Client: Which surface of the target does the binder cover?

Consultant: The target is an acyl carrier protein from Bacillota. The binder, a nanobody, lies across a largely hydrophobic helical face bordered by acidic residues. All structures and outcomes here are computed, with each effect inferred by comparing predicted interfaces rather than measured.

Client: Here is the target: MDYLETVIDLISKNLEVPKEKLNAQTDIVNDLDADSLDLVEMVMNIEDEFDIQIDDDVLVNLHTIGDVARELEELDTNR

And here is the starting nanobody: QVQLQESGGGLVQAGGSLRLSCTASGRTNIILATGWFRQAPGKEREFVATVRVLRDRTDYADSVKGRFTISRDNAKNTVYLQMNSLKPEDTAVYYCAAGDTFVGVGVEDYDYWGQGTQVTVSS

Folding the sequences together gives this model.
Amino acid sequence: MDYLETVIDLISKNLEVPKEKLNAQTDIVNDLDADSLDLVEMVMNIEDEFDIQIDDDVLVNLHTIGDVARELEELDTNR
Amino acid sequence: QVQLQESGGGLVQAGGSLRLSCTASGRTNIILATGWFRQAPGKEREFVATVRVLRDRTDYADSVKGRFTISRDNAKNTVYLQMNSLKPEDTAVYYCAAGDTFVGVGVEDYDYWGQGTQVTVSS
């Protein structure tokens, strides 16, 4: 599975941002002008898509799209 | 910008209860978590409890688990800390704090702070 592309697709749909503007270095909060509801919905959609729960101490450290993709790969392959 | 106002502090006997409230105003839609920290004289500010917008997930310091309960009322932009079975060692200034990112239990995760409310538990 291409976790980076999957995360980009989910964020693009959730925030209505063209995929062409998103990459592994994109900061989800600072670059995308997401509010708290957007962030919560994105996390919930990711958790539902992969049938996982991302711990809060992990969420604290996820800043870029690349960070999210790496964490998803870790969680998905170790379940 | 977010402003936080605590209320509900006071003097109570050991074994008693208090409920603290923290009401947010301003740009409250950016808040992802609201929590409580406390600072006793001569000690560092320490984590007490937090509640998150994400599925109302909570965390508590070990020293308060089973005695304190945090809850959120979205309609009132208010977070409550119900403190039961209070002990003299719970005496401190209690600070409400809010974060506009995902938070753990560290002071550094929270960007907005109230002025604090004194809780004094007499023996």

Numbering is sequential along each chain, with no antibody scheme. Each mutant is compared with the reference, meaning the best design so far. Good or bad for binding: D100I in the binder's CDR3?

Consultant: Good, by the prediction. Asp100 has no steady partner, whereas isoleucine grazes the target's Val29. Binder Asn29 also gains packing on target Asp35, though binder Phe102 loses target Leu39. The new contact is light, so shedding a negative charge near an acidic protein may be part of the benefit. This mutant becomes the reference.

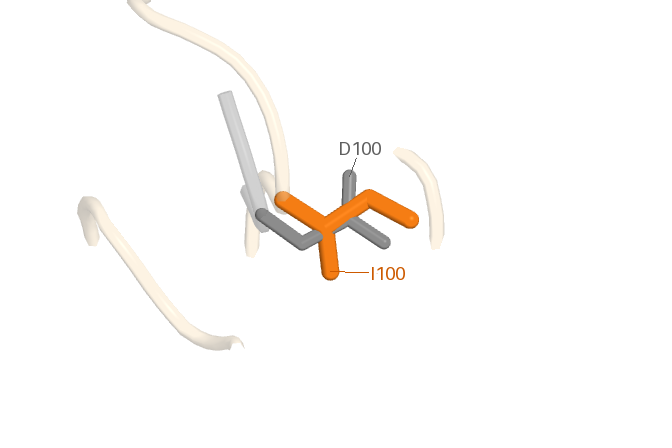
D100I, with no target residue near enough to draw; in the close-ups the old side chain is gray, the new one orange and the target's residues blue. Only one of the repeated predictions is pictured each time, with dashes for its possible hydrogen bonds; the discussion ignores those that don't recur across predictions.

Client: Would R57L, in CDR2, hurt how this binder sticks to the target?

Consultant: Yes, it's predicted to hurt badly. Arg57 forms salt bridges with the target's Glu47 and Asp56, rests against Gln53 and hydrogen-bonds to the Ile54 backbone. Leucine can supply neither the charge nor the hydrogen bond, which probably explains why the mutant cannot be placed reliably. Arg57 stays.

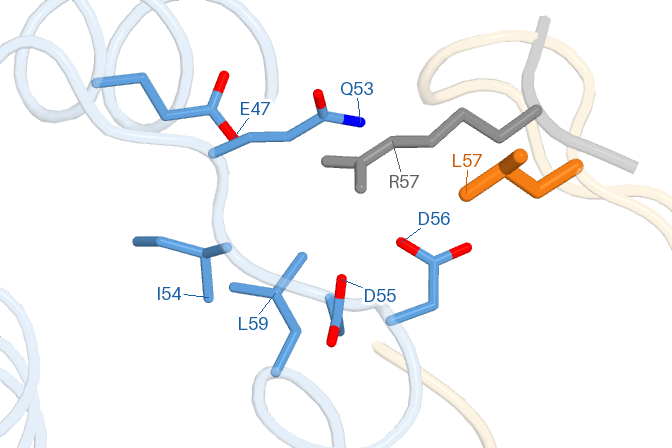
R57L beside the target's Glu47, Gln53, Ile54 and Asp56.

Client: Would T101R, in CDR3, likely compromise the hold on the target?

Consultant: Unlikely; the predicted hold tightens. Thr101 packs against the target's Val29. Arginine preserves that contact and adds a salt bridge to the target's Asp27, its long stem apparently serving the valine while its tip reaches the acid. The reference now carries D100I and T101R.

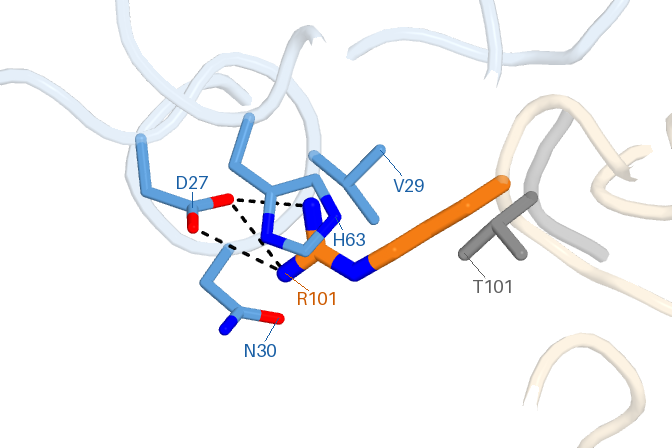
T101R with the target's Asp27, Val29, Asn30 and His63.

Client: Tell me whether V103S, in the same loop, leaves binding better or worse.

Consultant: Worse, as modelled. Val103 only brushes the target's Asp56 and Val60, and serine brushes Val60 alone. Binder Arg55 also loses its packing on target Met44. Such faint contacts explain little, though valine may help shape the loop. It is retained.

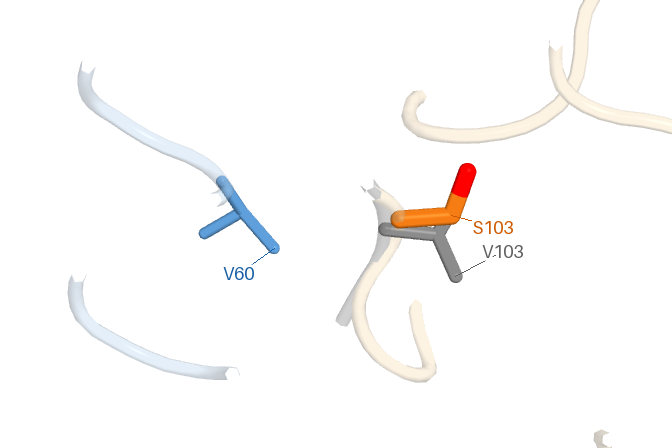
V103S near the target's Val60.

Client: Is R52E, in CDR2, expected to increase affinity?

Consultant: No; a large decrease is expected. Arg52 lies against the target's Asp56 and forms a salt bridge with it. Glutamate would set one negative charge against another, a likely reason that no convincing bound arrangement emerges. The reference is unchanged.

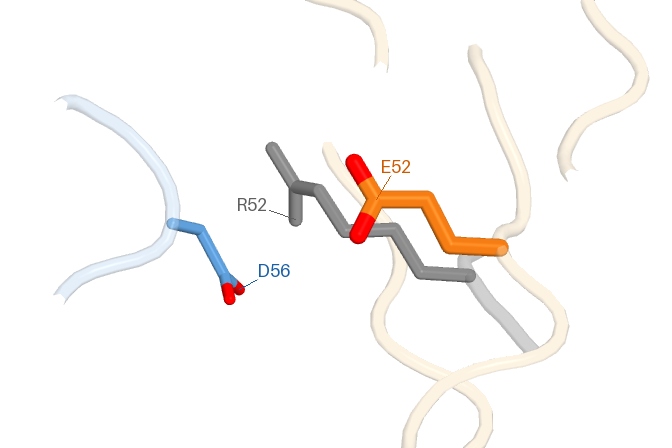
R52E next to the target's Asp56.

Client: Good or bad for binding: I30Y and L32M in CDR1, together with L54F in CDR2?

Consultant: Good, the prediction says. Ile30 merely skims the target's Ser36, while tyrosine hydrogen-bonds to Asp33 and lies along Asp33, Ala34 and Asp35. Met32 covers the target's Ser36 and Leu39, as leucine does. Phe54 keeps leucine's contacts with the target's Val40, Val43 and Met44 and extends to Leu59.

Nearby, binder Arg27 gains a salt bridge to target Asp33, and binder Arg55 picks up target Gln53 and the Ile54 backbone. The binder gives up Asn29's packing on Asp35, Ile31's backbone hydrogen bond to Ser36 and Arg52's packing on Asp56. The aromatic rings plausibly cover more surface, but no single mutation can be credited. All three enter the reference.

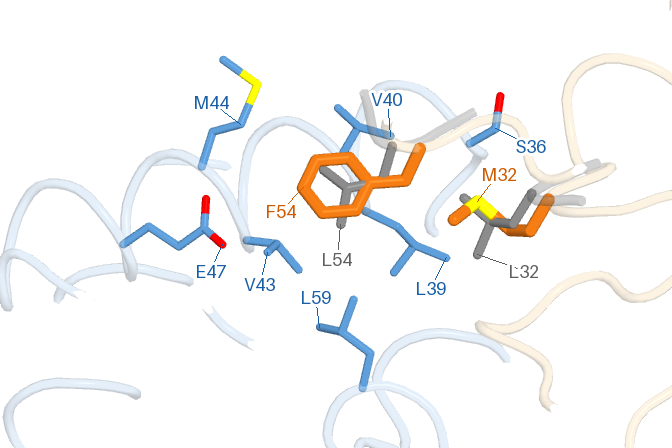
L54F and L32M among the target's Ser36, Leu39, Val40, Val43, Met44 and Leu59.

Client: Would V53A, in CDR2, hurt how the binder sticks?

Consultant: Yes, severely in the prediction. Val53 makes only glancing contact with the target's Val40, yet the alanine mutant has no dependable placement. That contact hardly accounts for so large a loss. Perhaps the branched side chain supports the loop that presents Arg52 and Phe54. Val53 remains.

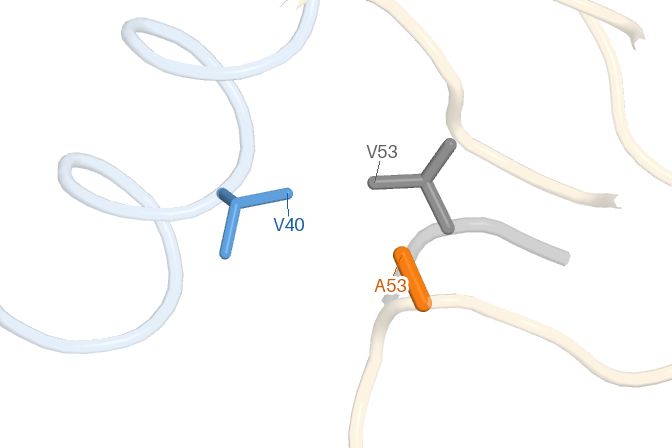
V53A beside the target's Val40.

Client: Would G104A, in CDR3, likely compromise the hold?

Consultant: Yes, it is predicted to weaken it. Gly104 just reaches the target's Val60, and alanine packs against it properly. Meanwhile, binder Arg55 trades its packing on target Gln53 for a salt bridge to Asp56. The contacts don't explain the decline; the loop may need glycine's backbone freedom. The reference keeps Gly104.

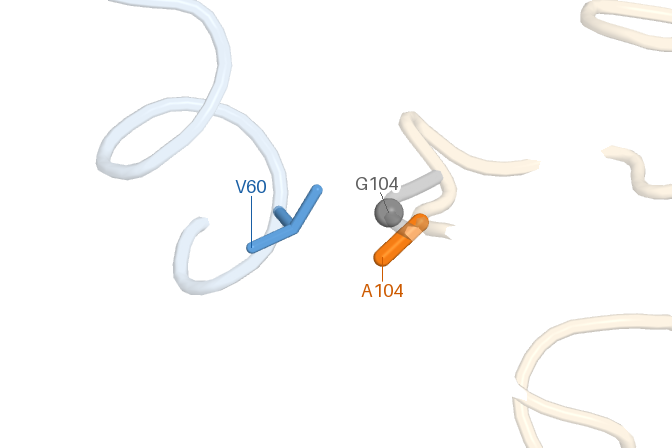
G104A facing the target's Val60.

Client: Tell me whether M32S, in CDR1, leaves binding better or worse.

Consultant: Far worse, as computed. Met32 covers the target's Ser36 and Leu39, but serine loses Leu39 and scarcely reaches Ser36. New hydrogen bonds, from the binder's Ile31 backbone to target Ser36 and from binder Arg101 to target His63, do not compensate. This spot seems to need nonpolar bulk, so methionine stays.

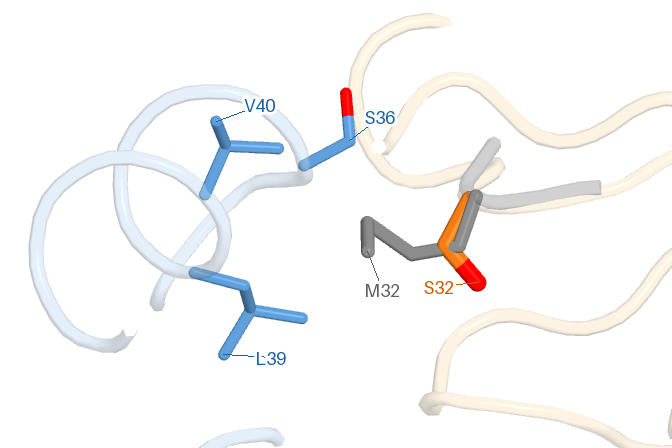
M32S with the target's Ser36, Leu39 and Val40.

Client: Is M32L in CDR1, combined with R52Y and F54V in CDR2, expected to increase affinity?

Consultant: No; a steep decrease is expected. Leu32 maintains methionine's contacts. Tyr52 packs on the target's Asp56 but cannot replace arginine's salt bridge. Val54 reaches only the target's Val40, abandoning Val43, Met44 and Leu59. Binder Val53 settles onto Val40, but binder Ile100 and Arg101 both leave target Val29, and the bridge to target Asp27 breaks. Since earlier references carry Leu32, the CDR2 mutations are the likelier causes, though their effects can't be separated. None is kept.

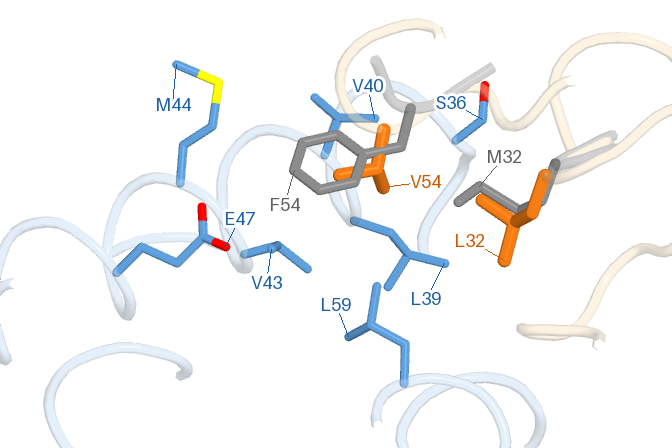
F54V and M32L with the target's Ser36, Leu39, Val40, Val43, Met44 and Leu59.

Client: Good or bad for binding: R55K, in CDR2?

Consultant: Very bad, according to the prediction. Arg55 forms a salt bridge with the target's Glu47, leans on Gln53 and hydrogen-bonds to the Ile54 backbone. With lysine, the binding position becomes uncertain. Charge alone seems insufficient: arginine's broad, flat tip can serve several partners at once, which lysine's single amine does less readily. Arg55 stays.

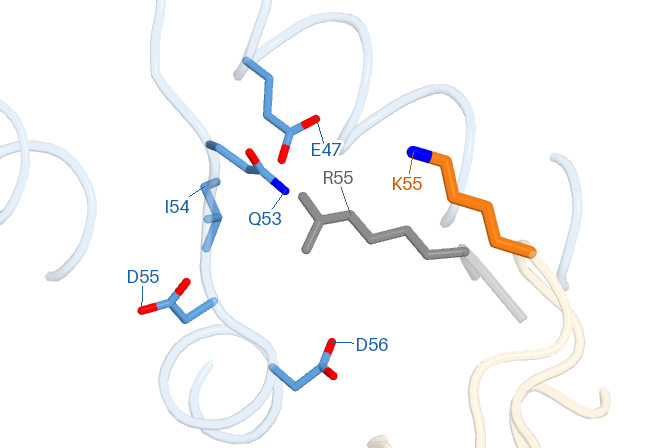
R55K, laid onto the reference's pose, near the target's Glu47, Gln53 and Ile54.

Client: Would R57H in CDR2, with F102I and G104T in CDR3, hurt how the binder sticks?

Consultant: Yes, it's predicted to hurt greatly. His57 offers the target's Asp56 a hydrogen bond in place of arginine's salt bridge and packing. Ile102 keeps phenylalanine's contacts with the target's Val43 and Leu59 but misses Leu39. Thr104 lacks even glycine's light touch on target Val60.

Binder Arg55 shifts from Gln53 to a bridge with Asp56, and binder Val103 gains packing on Asp56 and Leu59, but binder Arg101 loses the target's Asp27 and Val29. Any of the three mutations could contribute, and all are dropped.

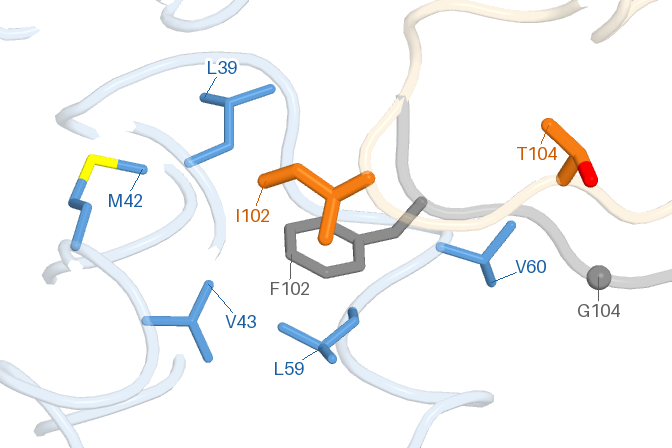
F102I and G104T with the target's Leu39, Val43, Leu59 and Val60.

Client: Would M32N, in CDR1, likely compromise the hold?

Consultant: Yes, the predicted hold suffers heavily. Methionine packs on the target's Ser36 and Leu39, whereas the asparagine mutant yields no trustworthy complex. Asparagine is larger than serine but still short and polar, strengthening the inference that Leu39 wants a hydrophobic neighbor. Met32 is retained.

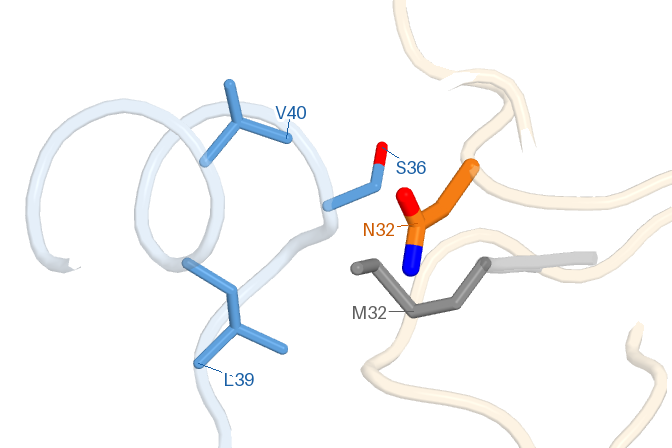
M32N near the target's Ser36, Leu39 and Val40.

Client: Tell me whether F102Y, in CDR3, leaves binding better or worse.

Consultant: Much worse, as modelled. Phe102 sits against the target's Leu39, Val43 and Leu59. Tyrosine keeps Leu59 and gains Val60, but loses Leu39 and Val43. Its hydroxyl probably fits poorly among those nonpolar side chains and displaces the ring. The reference keeps phenylalanine.

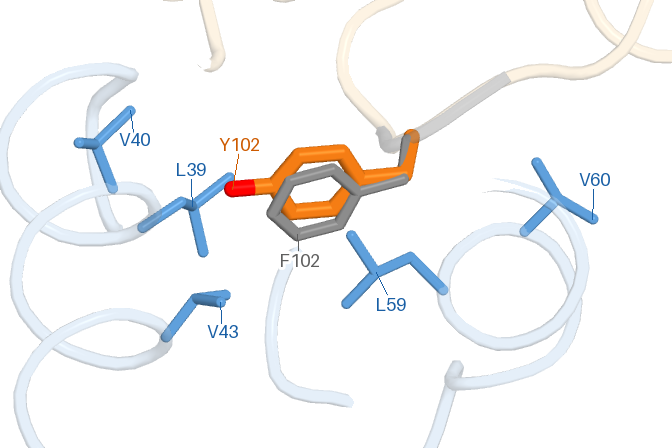
F102Y among the target's Leu39, Val40, Val43, Leu59 and Val60.

Client: Is V103W, in CDR3, expected to increase affinity?

Consultant: No; a sharp decrease is expected. Despite its size, tryptophan only grazes the target's Val60, just as valine does. Binder Arg52 and Arg55 gain contacts with target Asp56, while binder Arg101 loses its packing on target His63. These shifts don't account for so large a drop, though the bulky ring may disturb the loop. Val103 stays.

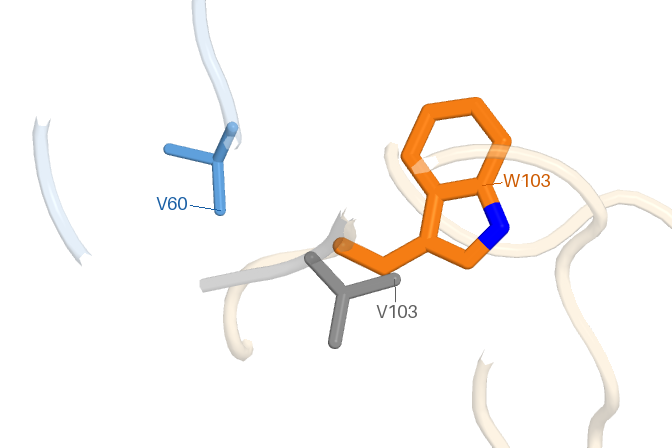
V103W beside the target's Val60.

Client: Good or bad for binding: F54S and R57I in CDR2, with V103L in CDR3?

Consultant: Predicted to be very bad, with no reliable bound structure. Serine removes the ring covering the target's Val40, Val43, Met44 and Leu59, and isoleucine removes the charge paired with its Asp56. Leucine replaces a valine that just skims its Val60. The first two look costlier, but this mutant can't apportion the blame. The reference stands.

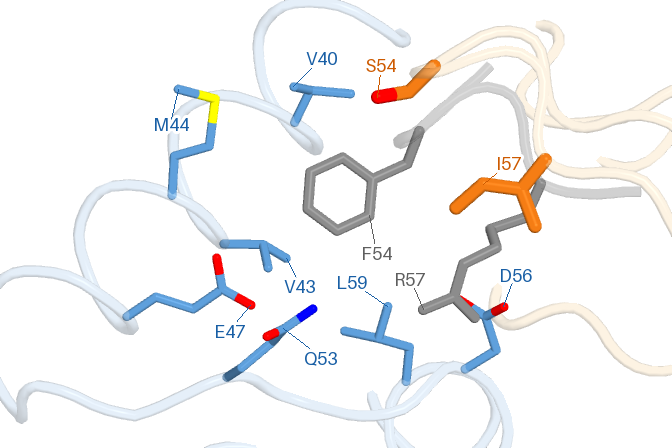
F54S and R57I, laid onto the reference's pose, with the target's Val40, Val43, Met44, Asp56 and Leu59.

Client: Which design is best overall?

Consultant: The one carrying I30Y, L32M, L54F, D100I and T101R. It is predicted to bind far better than the starting nanobody, with a confidently modelled interface.

Its sequence is: QVQLQESGGGLVQAGGSLRLSCTASGRTNYIMATGWFRQAPGKEREFVATVRVFRDRTDYADSVKGRFTISRDNAKNTVYLQMNSLKPEDTAVYYCAAGIRFVGVGVEDYDYWGQGTQVTVSS

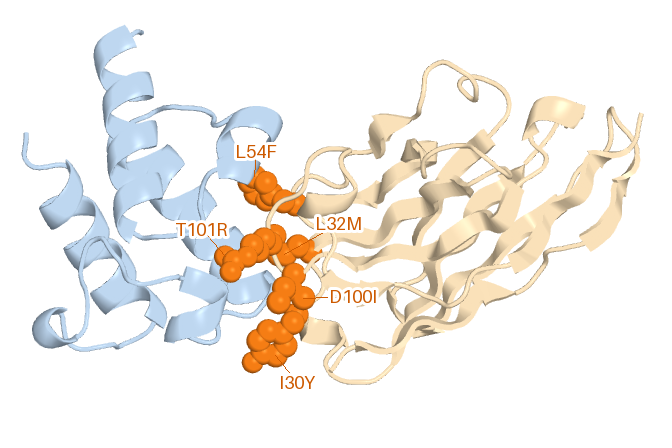
The whole final complex, with the target pale blue, the binder pale orange and the side chains that differ from the start as orange spheres.

Client: So what does this target want from a binder?

Consultant: The predictions favor a hydrophobic center ringed by arginines. In the center, the binder's Phe54 and Phe102, with methionine or leucine at 32, cover the target's Leu39, Val40, Val43, Met44 and Leu59. Around them, binder Arg52 and Arg57 pair with target Asp56, binder Arg55 with target Glu47, and binder Arg101 with target Asp27. At the edges, binder Tyr30 and Arg27 engage target Asp33, binder Asn29 hydrogen-bonds through its backbone to target Ser36, and binder Ile100 rests on target Val29.

The predictions also favor leaving the binder's Val53, Val103 and Gly104 alone, light as their contacts are. They argue against acidic residues at binder positions 52 and 100, short polar ones at 32, a hydroxyl on the ring at 102, and replacing the CDR2 arginines, even with lysine at 55.